The target was a DUF4177 domain-containing protein from Verrucomicrobiota.

Target sequence: MSLSYKSFVVTVPGLKVKGDDTSTKMSGMISEVLNEQAKFGWELKQITPALIRDGALQKVILTMEKEVKKSKD

Starting nanobody, numbered sequentially rather than by an antibody scheme: QVQLVESGGGLVQAGGSLRLSCAASGSIADALQVGWYRQAPGKQRELVAAIVKGFPPDYADSVKGRFTLSRDNAKNTVYLQMNSLKPEDTAVYYCNVLRGTSYWGQGTQVTVSS

In silico complex, binder last:
Amino acid sequence: MSLSYKSFVVTVPGLKVKGDDTSTKMSGMISEVLNEQAKFGWELKQITPALIRDGALQKVILTMEKEVKKSKD
Amino acid sequence: QVQLVESGGGLVQAGGSLRLSCAASGSIADALQVGWYRQAPGKQRELVAAIVKGFPPDYADSVKGRFTLSRDNAKNTVYLQMNSLKPEDTAVYYCNVLRGTSYWGQGTQVTVSS
């Protein structure tokens, strides 16, 4: 048994329409990705803020972990 | 905004193959995730295969080894090659692109007869 890691960036563009809530969009995107990647066996290890622009968090880094079986070992 | 149009579905006998295509009206090169979901009657929609930007495709266990997800960024198209089809693969297949928000196609029916 060994652990595998991946880190990727979730980016939400700045406000495009008056009334947009970038934080709500970011939260929704993170939840969607986490829930779907969990079905492939990935677990969230850390969320790292990566870019704040115009008072809103626009990029985060998701670091995920997966337990990988070595089929030949 | 991105519009997605699926094609390639249909009726096929078990053991057969189908290739699904999803044409996007806008660029998918910078999408966080592209993939395919499916929903069988009476069941919840489930993730079948996805590519997170910068990583190889991942697959649900039930399709691993039989399905191959790919994309052509120049054509803004996502493909799902489905081989060795089984009756339990019968579902409506939806293309999904995650870029700022989730974009969904209207779905294409895949029916696998025994």
């Amino acid at each position: 048994m060994s652990l595998s890691y991946k880190s990727f960036v979730v980016t939400v563009p700045g406000l495009k329409v008056k009334g947009d809530d970038t934080s709500t969009k970011m939260s929704g995107m993170i939840s969607e990705v986490l829930n779907e990647q969990a079905k492939f066996g990935w677990e969230l290890k850390q969320i790292t803020p990566a870019l704040i622009r115009d008072g809103a968090l626009q990029k985060v880094i998701l670091t995920m972990e997966k337990e990988v079986k070595k089929s030949k070992d | 905004q991105v519009q997605l149009v699926e094609s390639g579905g249909g009726l096929v006998q078990a053991g057969g193959s189908l290739r699904l295509s999803c044409a996007a009206s806008g660029s998918i090169a910078d999408a966080l995730q592209v993939g395919w979901y499916r929903q069988a009657p009476g069941k919840q929609r489930e993730l079948v295969a996805a590519i997170v930007k910068g990583f190889p495709p991942d697959y649900a266990d039930s399709v691993k080894g039989r399905f191959t997800l790919s994309r052509d960024n120049a054509k803004n198209t996502v493909y799902l090659q489905m081989n060795s089809l089984k009756p339990e693969d019968t579902a409506v297949y939806y293309c999904n692109v995650l870029r700022g928000t989730s974009y969904w196609g209207q779905g294409t029916q895949v029916t696998v007869s025994s």

All structures and effects described here were computed, not measured in an experiment.

The first mutant, A50V/F55H in CDR2, was predicted to bind worse than the starting nanobody. Neither could be placed reliably on the target, so no contacts explained the difference, and the start remained the working design.

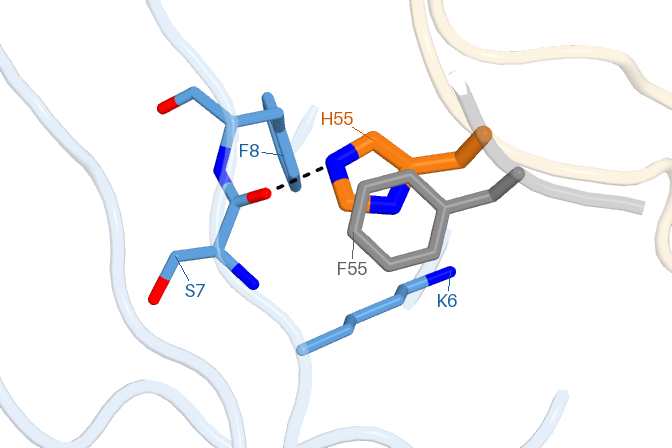
F55H beside target K6, S7 and F8, with the old side chain in gray, the new one in orange and target residues in blue. Throughout, dashed lines are the polar contacts of just the one model drawn; the text follows the consensus of the predictions, so the two can differ.

Y59M, also in CDR2, gave a predicted loss. A flexible thioether replaced the aromatic ring, but the binding mode was still too uncertain to say why that mattered.

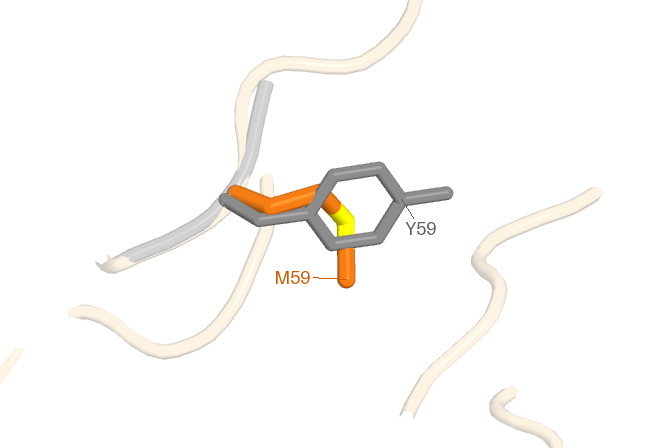
Y59M, with the old binder superposed on the new pose and no target residue near enough to draw.

F55L/Y59R was computed to be unfavorable. It removed two aromatic rings from CDR2 and added a positive charge, again without yielding an interpretable complex.

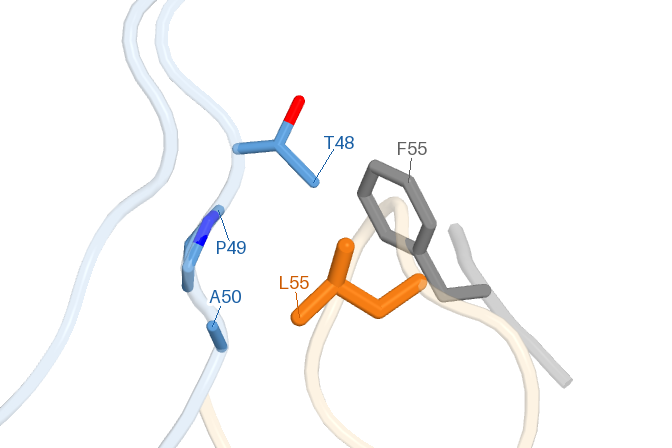
F55L near target T48, P49 and A50, with the old binder superposed on the new pose.

With D58E/Y59H, the modelled interaction got stronger, and a credible pose emerged. E58 in CDR2 formed salt bridges with target K6 and K66, lay against F40 and W42, and hydrogen-bonded to W42, whereas binder H59 only grazed target F40. Glutamate's extra methylene plausibly let the carboxylate reach the lysines, although neither mutation was tested alone. Both went into the working design.

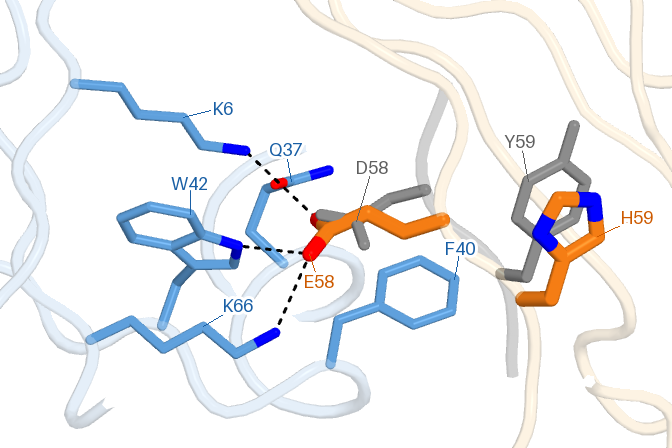
D58E/Y59H with target K6, Q37, F40, W42 and K66.

G100R in CDR3 brought a large predicted loss. The glycine had sat at the edge of the interface, just brushing target P13 and M29, and with arginine the pose was no longer reliable. A long, positively charged side chain may have been hard to accommodate beside those nonpolar residues.

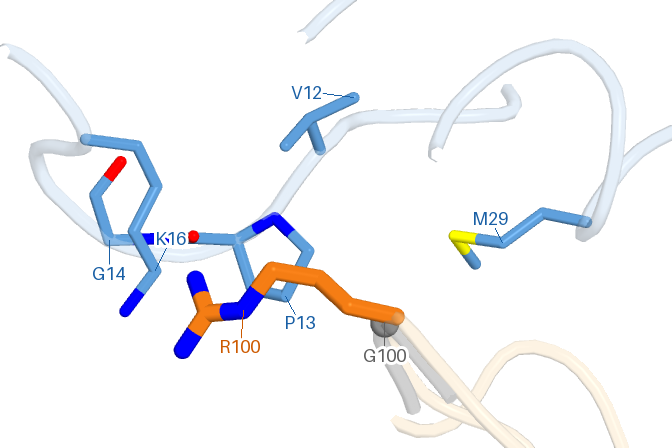
G100R superposed on the earlier pose, near target V12, P13, G14, K16 and M29.

L32Y in CDR1 was predicted to bind far worse. The leucine had nestled among target F8 and V10 on a strand and M29 and V33 on a helix, while the tyrosine mutant had no well-defined placement. That hydrophobic patch probably had little room for a larger ring bearing a hydroxyl.

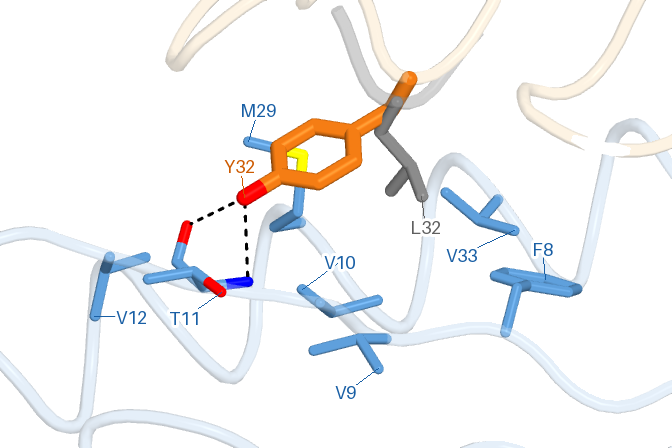
L32Y among target F8, V9, V10, T11, V12, M29 and V33.

Predicted affinity was much lower with V52G. This CDR2 valine had rested against target F8 and Q37, and without it the complex became uncertain. Glycine presumably left a gap over the phenyl ring and may also have loosened the loop.

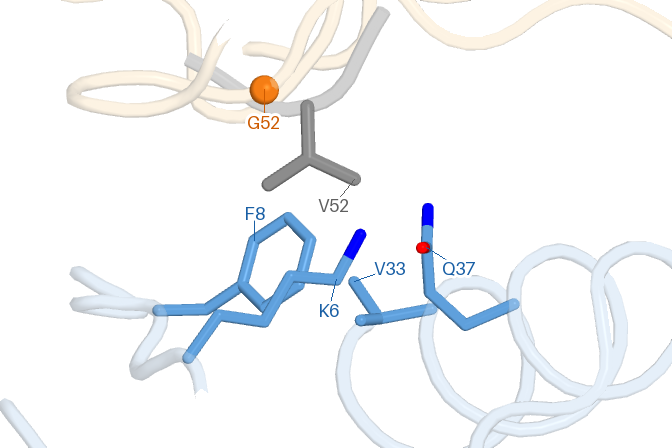
V52G with target K6, F8, V33 and Q37.

F55Q gave a predicted gain. The CDR2 phenylalanine had lain along target K6, S7 and F8; glutamine kept the K6 contact and added a hydrogen bond to the S7 backbone. Its amide could pair with a strand's main chain as a phenyl ring could not, which likely accounted for the gain. Elsewhere, binder R99 came to rest on target P13. Q55 joined the working design.

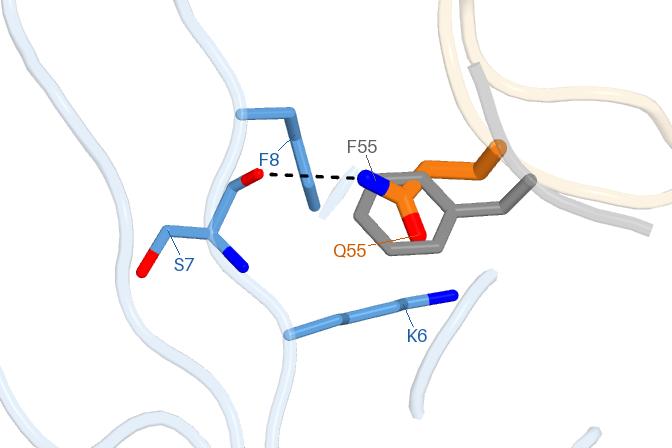
F55Q alongside target K6, S7 and F8.

E58L/N96Y was computed to be strongly unfavorable. In the working design, E58 made a salt bridge with target K6, contacted F40 and W42, and hydrogen-bonded to W42, while N96 in CDR3 scarcely reached target E36. The mutant could not be placed with confidence. Leucine could supply neither polar interaction, though the bulky tyrosine may have contributed too.

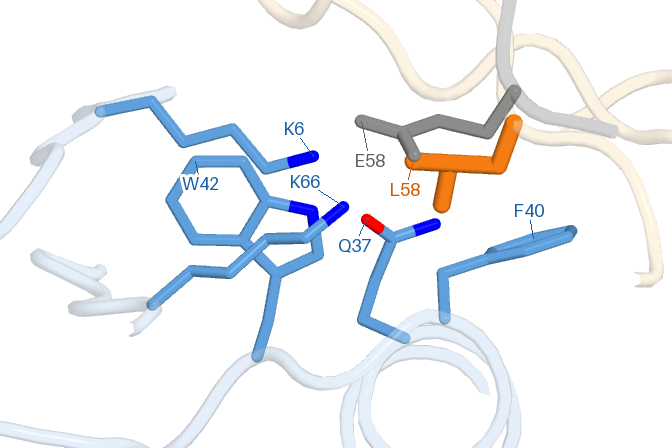
E58L superposed on the earlier pose, with target K6, Q37, F40, W42 and K66.

With E58L/N96Q, the modelled interaction got much weaker, and the pose was again unreliable. The change at binder position 96 was conservative this time, so suspicion fell more heavily on the missing carboxylate opposite target K6 and W42.

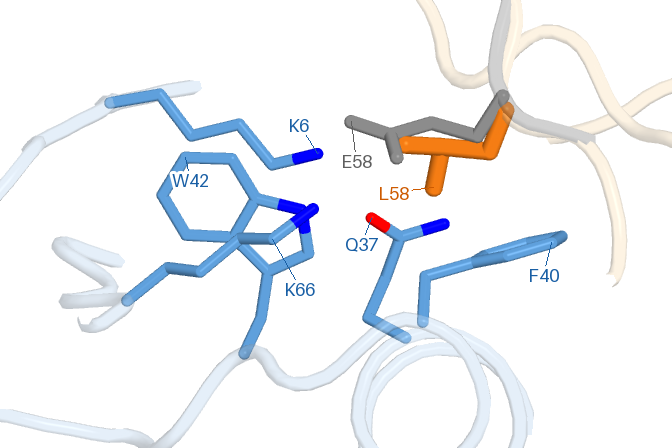
E58L from the E58L/N96Q mutant, overlaid on the earlier pose beside target K6, Q37, F40, W42 and K66.

V52F/E58R was predicted to bind far worse and had no dependable binding mode. Arginine would have brought a positive charge toward target K6, where glutamate had paired with it, and phenylalanine may have crowded the valine's place against target F8 and Q37. Either could have done the damage.

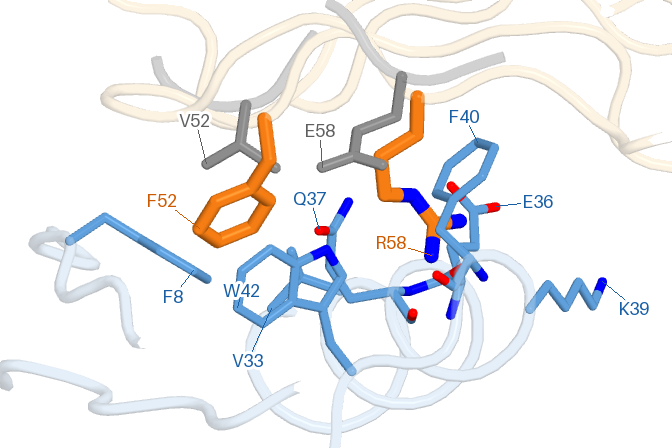
V52F/E58R superposed on the earlier pose, with target F8, V33, E36, Q37, K39, F40 and W42.

E58D/G100L produced a large predicted loss and left the pose undefined. Aspartate kept the charge but perhaps fell short of target K6 and W42, in keeping with the uncertain poses of the early D58 designs. Leucine, however, also added bulk where G100 had lightly touched target P13, K25 and M29.

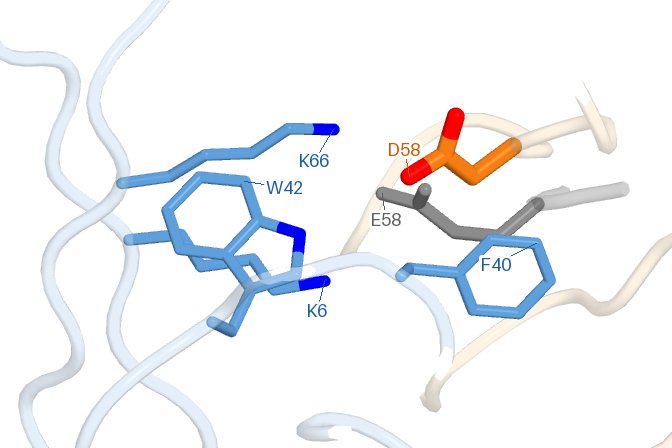
E58D with target K6, F40, W42 and K66.

Predicted affinity was higher with A50L/R99L. Each position kept its partner, target F40 for position 50 in CDR2 and target P13 for position 99 in CDR3. Leucine may have covered the phenyl ring better than alanine, and suited the nonpolar proline better than arginine, but the two effects could not be separated.

The surroundings shifted as well. Binder Q33 gained contact with target V33 and lost a hydrogen bond to Q37. Binder E58 gained a hydrogen bond to that same glutamine while giving up its packing against target W42, and binder L98 met target M29. Both mutations were carried forward.

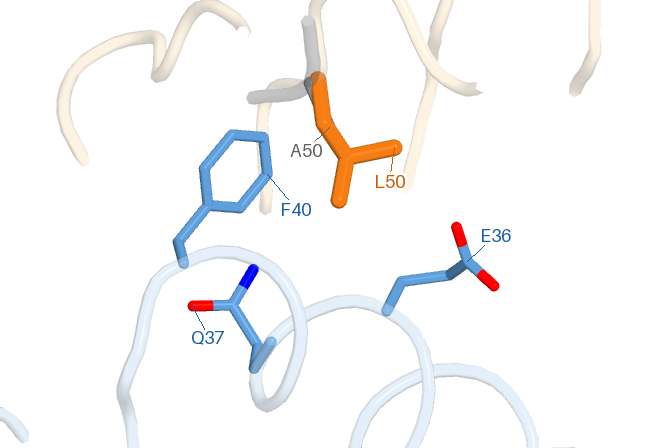
A50L with target E36, Q37 and F40.

E58I was computed to be highly unfavorable, and no trustworthy pose remained. Isoleucine might still have leaned on target F40, but it could replace neither the salt bridge to K6 nor the hydrogen bonds to Q37 and W42. As a single mutation, it gave direct evidence that the modelled interface depended on the glutamate.

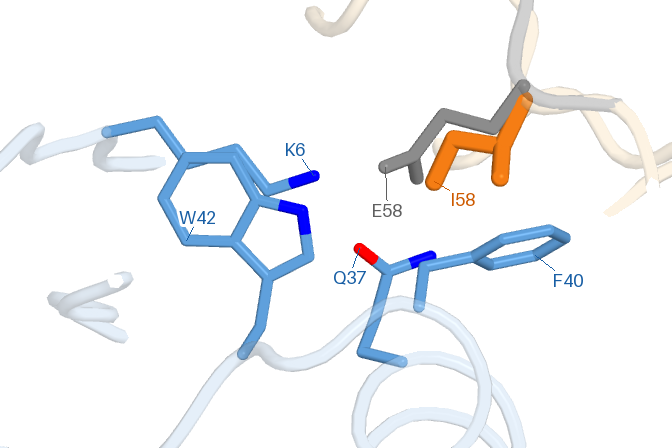
E58I superposed on the earlier pose, with target K6, Q37, F40 and W42.

E58N/G100F made the modelled interaction much weaker and its geometry uncertain. Asparagine could hydrogen-bond, but it was shorter than glutamate and had no charge to offer target K6. Phenylalanine may also have been too large for the glycine's spot near target P13, K25 and M29.

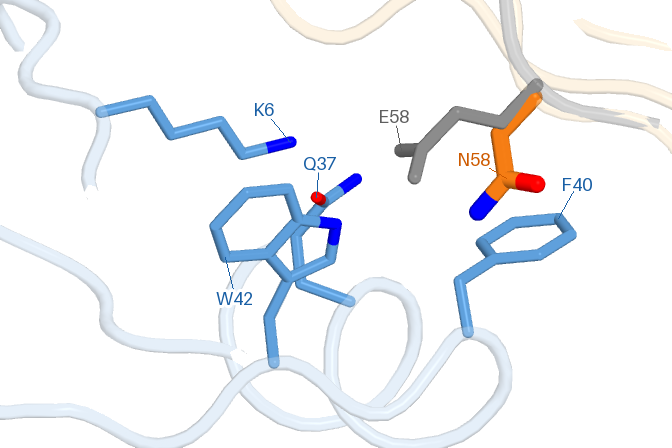
E58N overlaid on the earlier pose, beside target K6, Q37, F40 and W42.

L50F/L99P was predicted to bind far worse. The two leucines had lain against target F40 and P13, respectively, and the mutant found no convincing placement. A rigid ring might have overfilled the space by F40, or proline might have distorted CDR3.

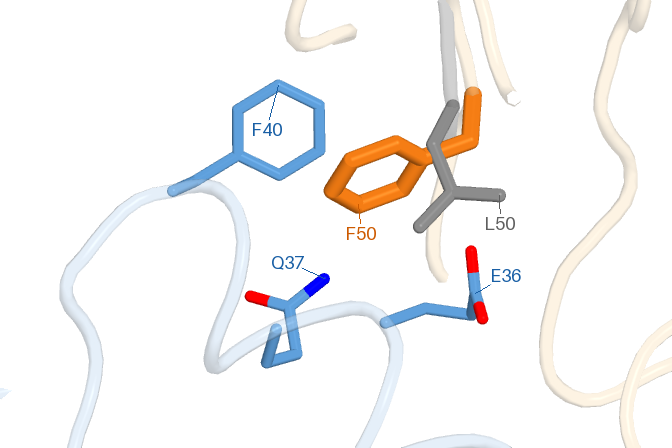
L50F superposed on the earlier pose, with target E36, Q37 and F40.

Q33M/G100Q gave a predicted gain and became the working design. In CDR1, Q33 had contacted target V33 and E36, and methionine extended that coverage along the helix to E32, while binder V52 picked up target V33. Q100 only skimmed target V12, P13 and M29. The contacts suggested better nonpolar packing by methionine, though the pair was not separated. Position 100 evidently did not have to be glycine.

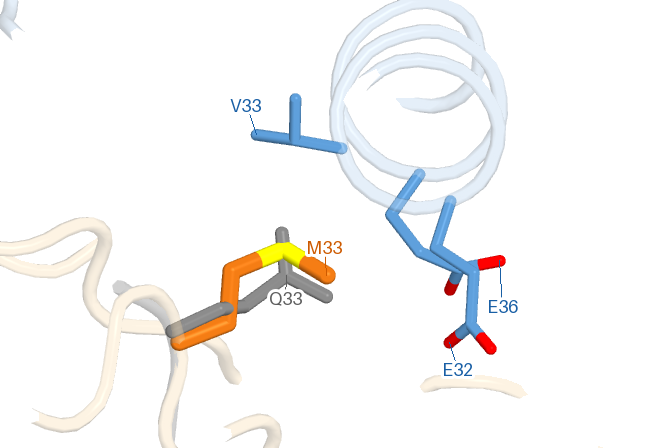
Q33M with target E32, V33 and E36.

That mutant was the best design overall. It carried Q33M/A50L/F55Q/D58E/Y59H/R99L/G100Q, had a confidently modelled interface, and was predicted to bind far better than the start.

Final sequence: QVQLVESGGGLVQAGGSLRLSCAASGSIADALMVGWYRQAPGKQRELVALIVKGQPPEHADSVKGRFTLSRDNAKNTVYLQMNSLKPEDTAVYYCNVLLQTSYWGQGTQVTVSS

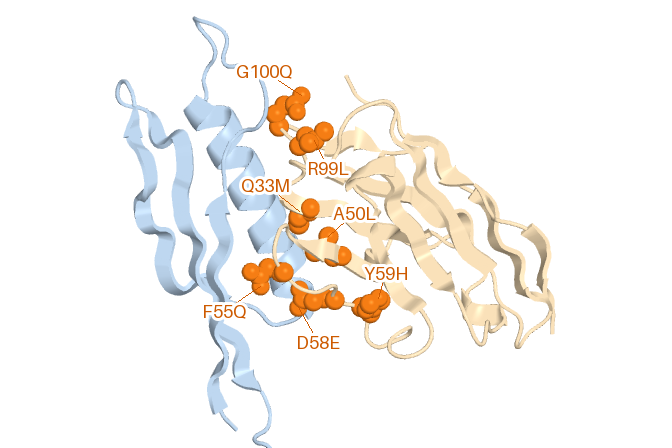
The whole final complex, with the target in pale blue, the binder in pale orange and side chains that differ from the start as orange spheres.

Against this target, the predictions most consistently favored glutamate at binder position 58, with the reach and charge to pair with target K6, hydrogen-bond to Q37 and W42, and lie against F40. They also favored moderately sized nonpolar side chains across the helix and adjoining strand: L32 among target F8, V10, M29 and V33, and V52 against target F8, V33 and Q37. M33 along the target helix, L50 on target E36 and F40, and L99 on target P13 fitted the same pattern, although each arrived with a second mutation.

At position 55, the preference was for a glutamine able to hydrogen-bond to the target S7 backbone. Untested binder residues completed the modelled interface: Y37 and S102 hydrogen-bonded to target E36 and E32, respectively, L47 rested on target K39 and F40, and L98 on target E32.

The predictions argued against replacing E58, enlarging L32 to tyrosine, stripping V52 to glycine, or putting arginine at 100. Phenylalanine at 50, 52 or 100, leucine at 100 and proline at 99 were also suspect, but only on the evidence of double mutants.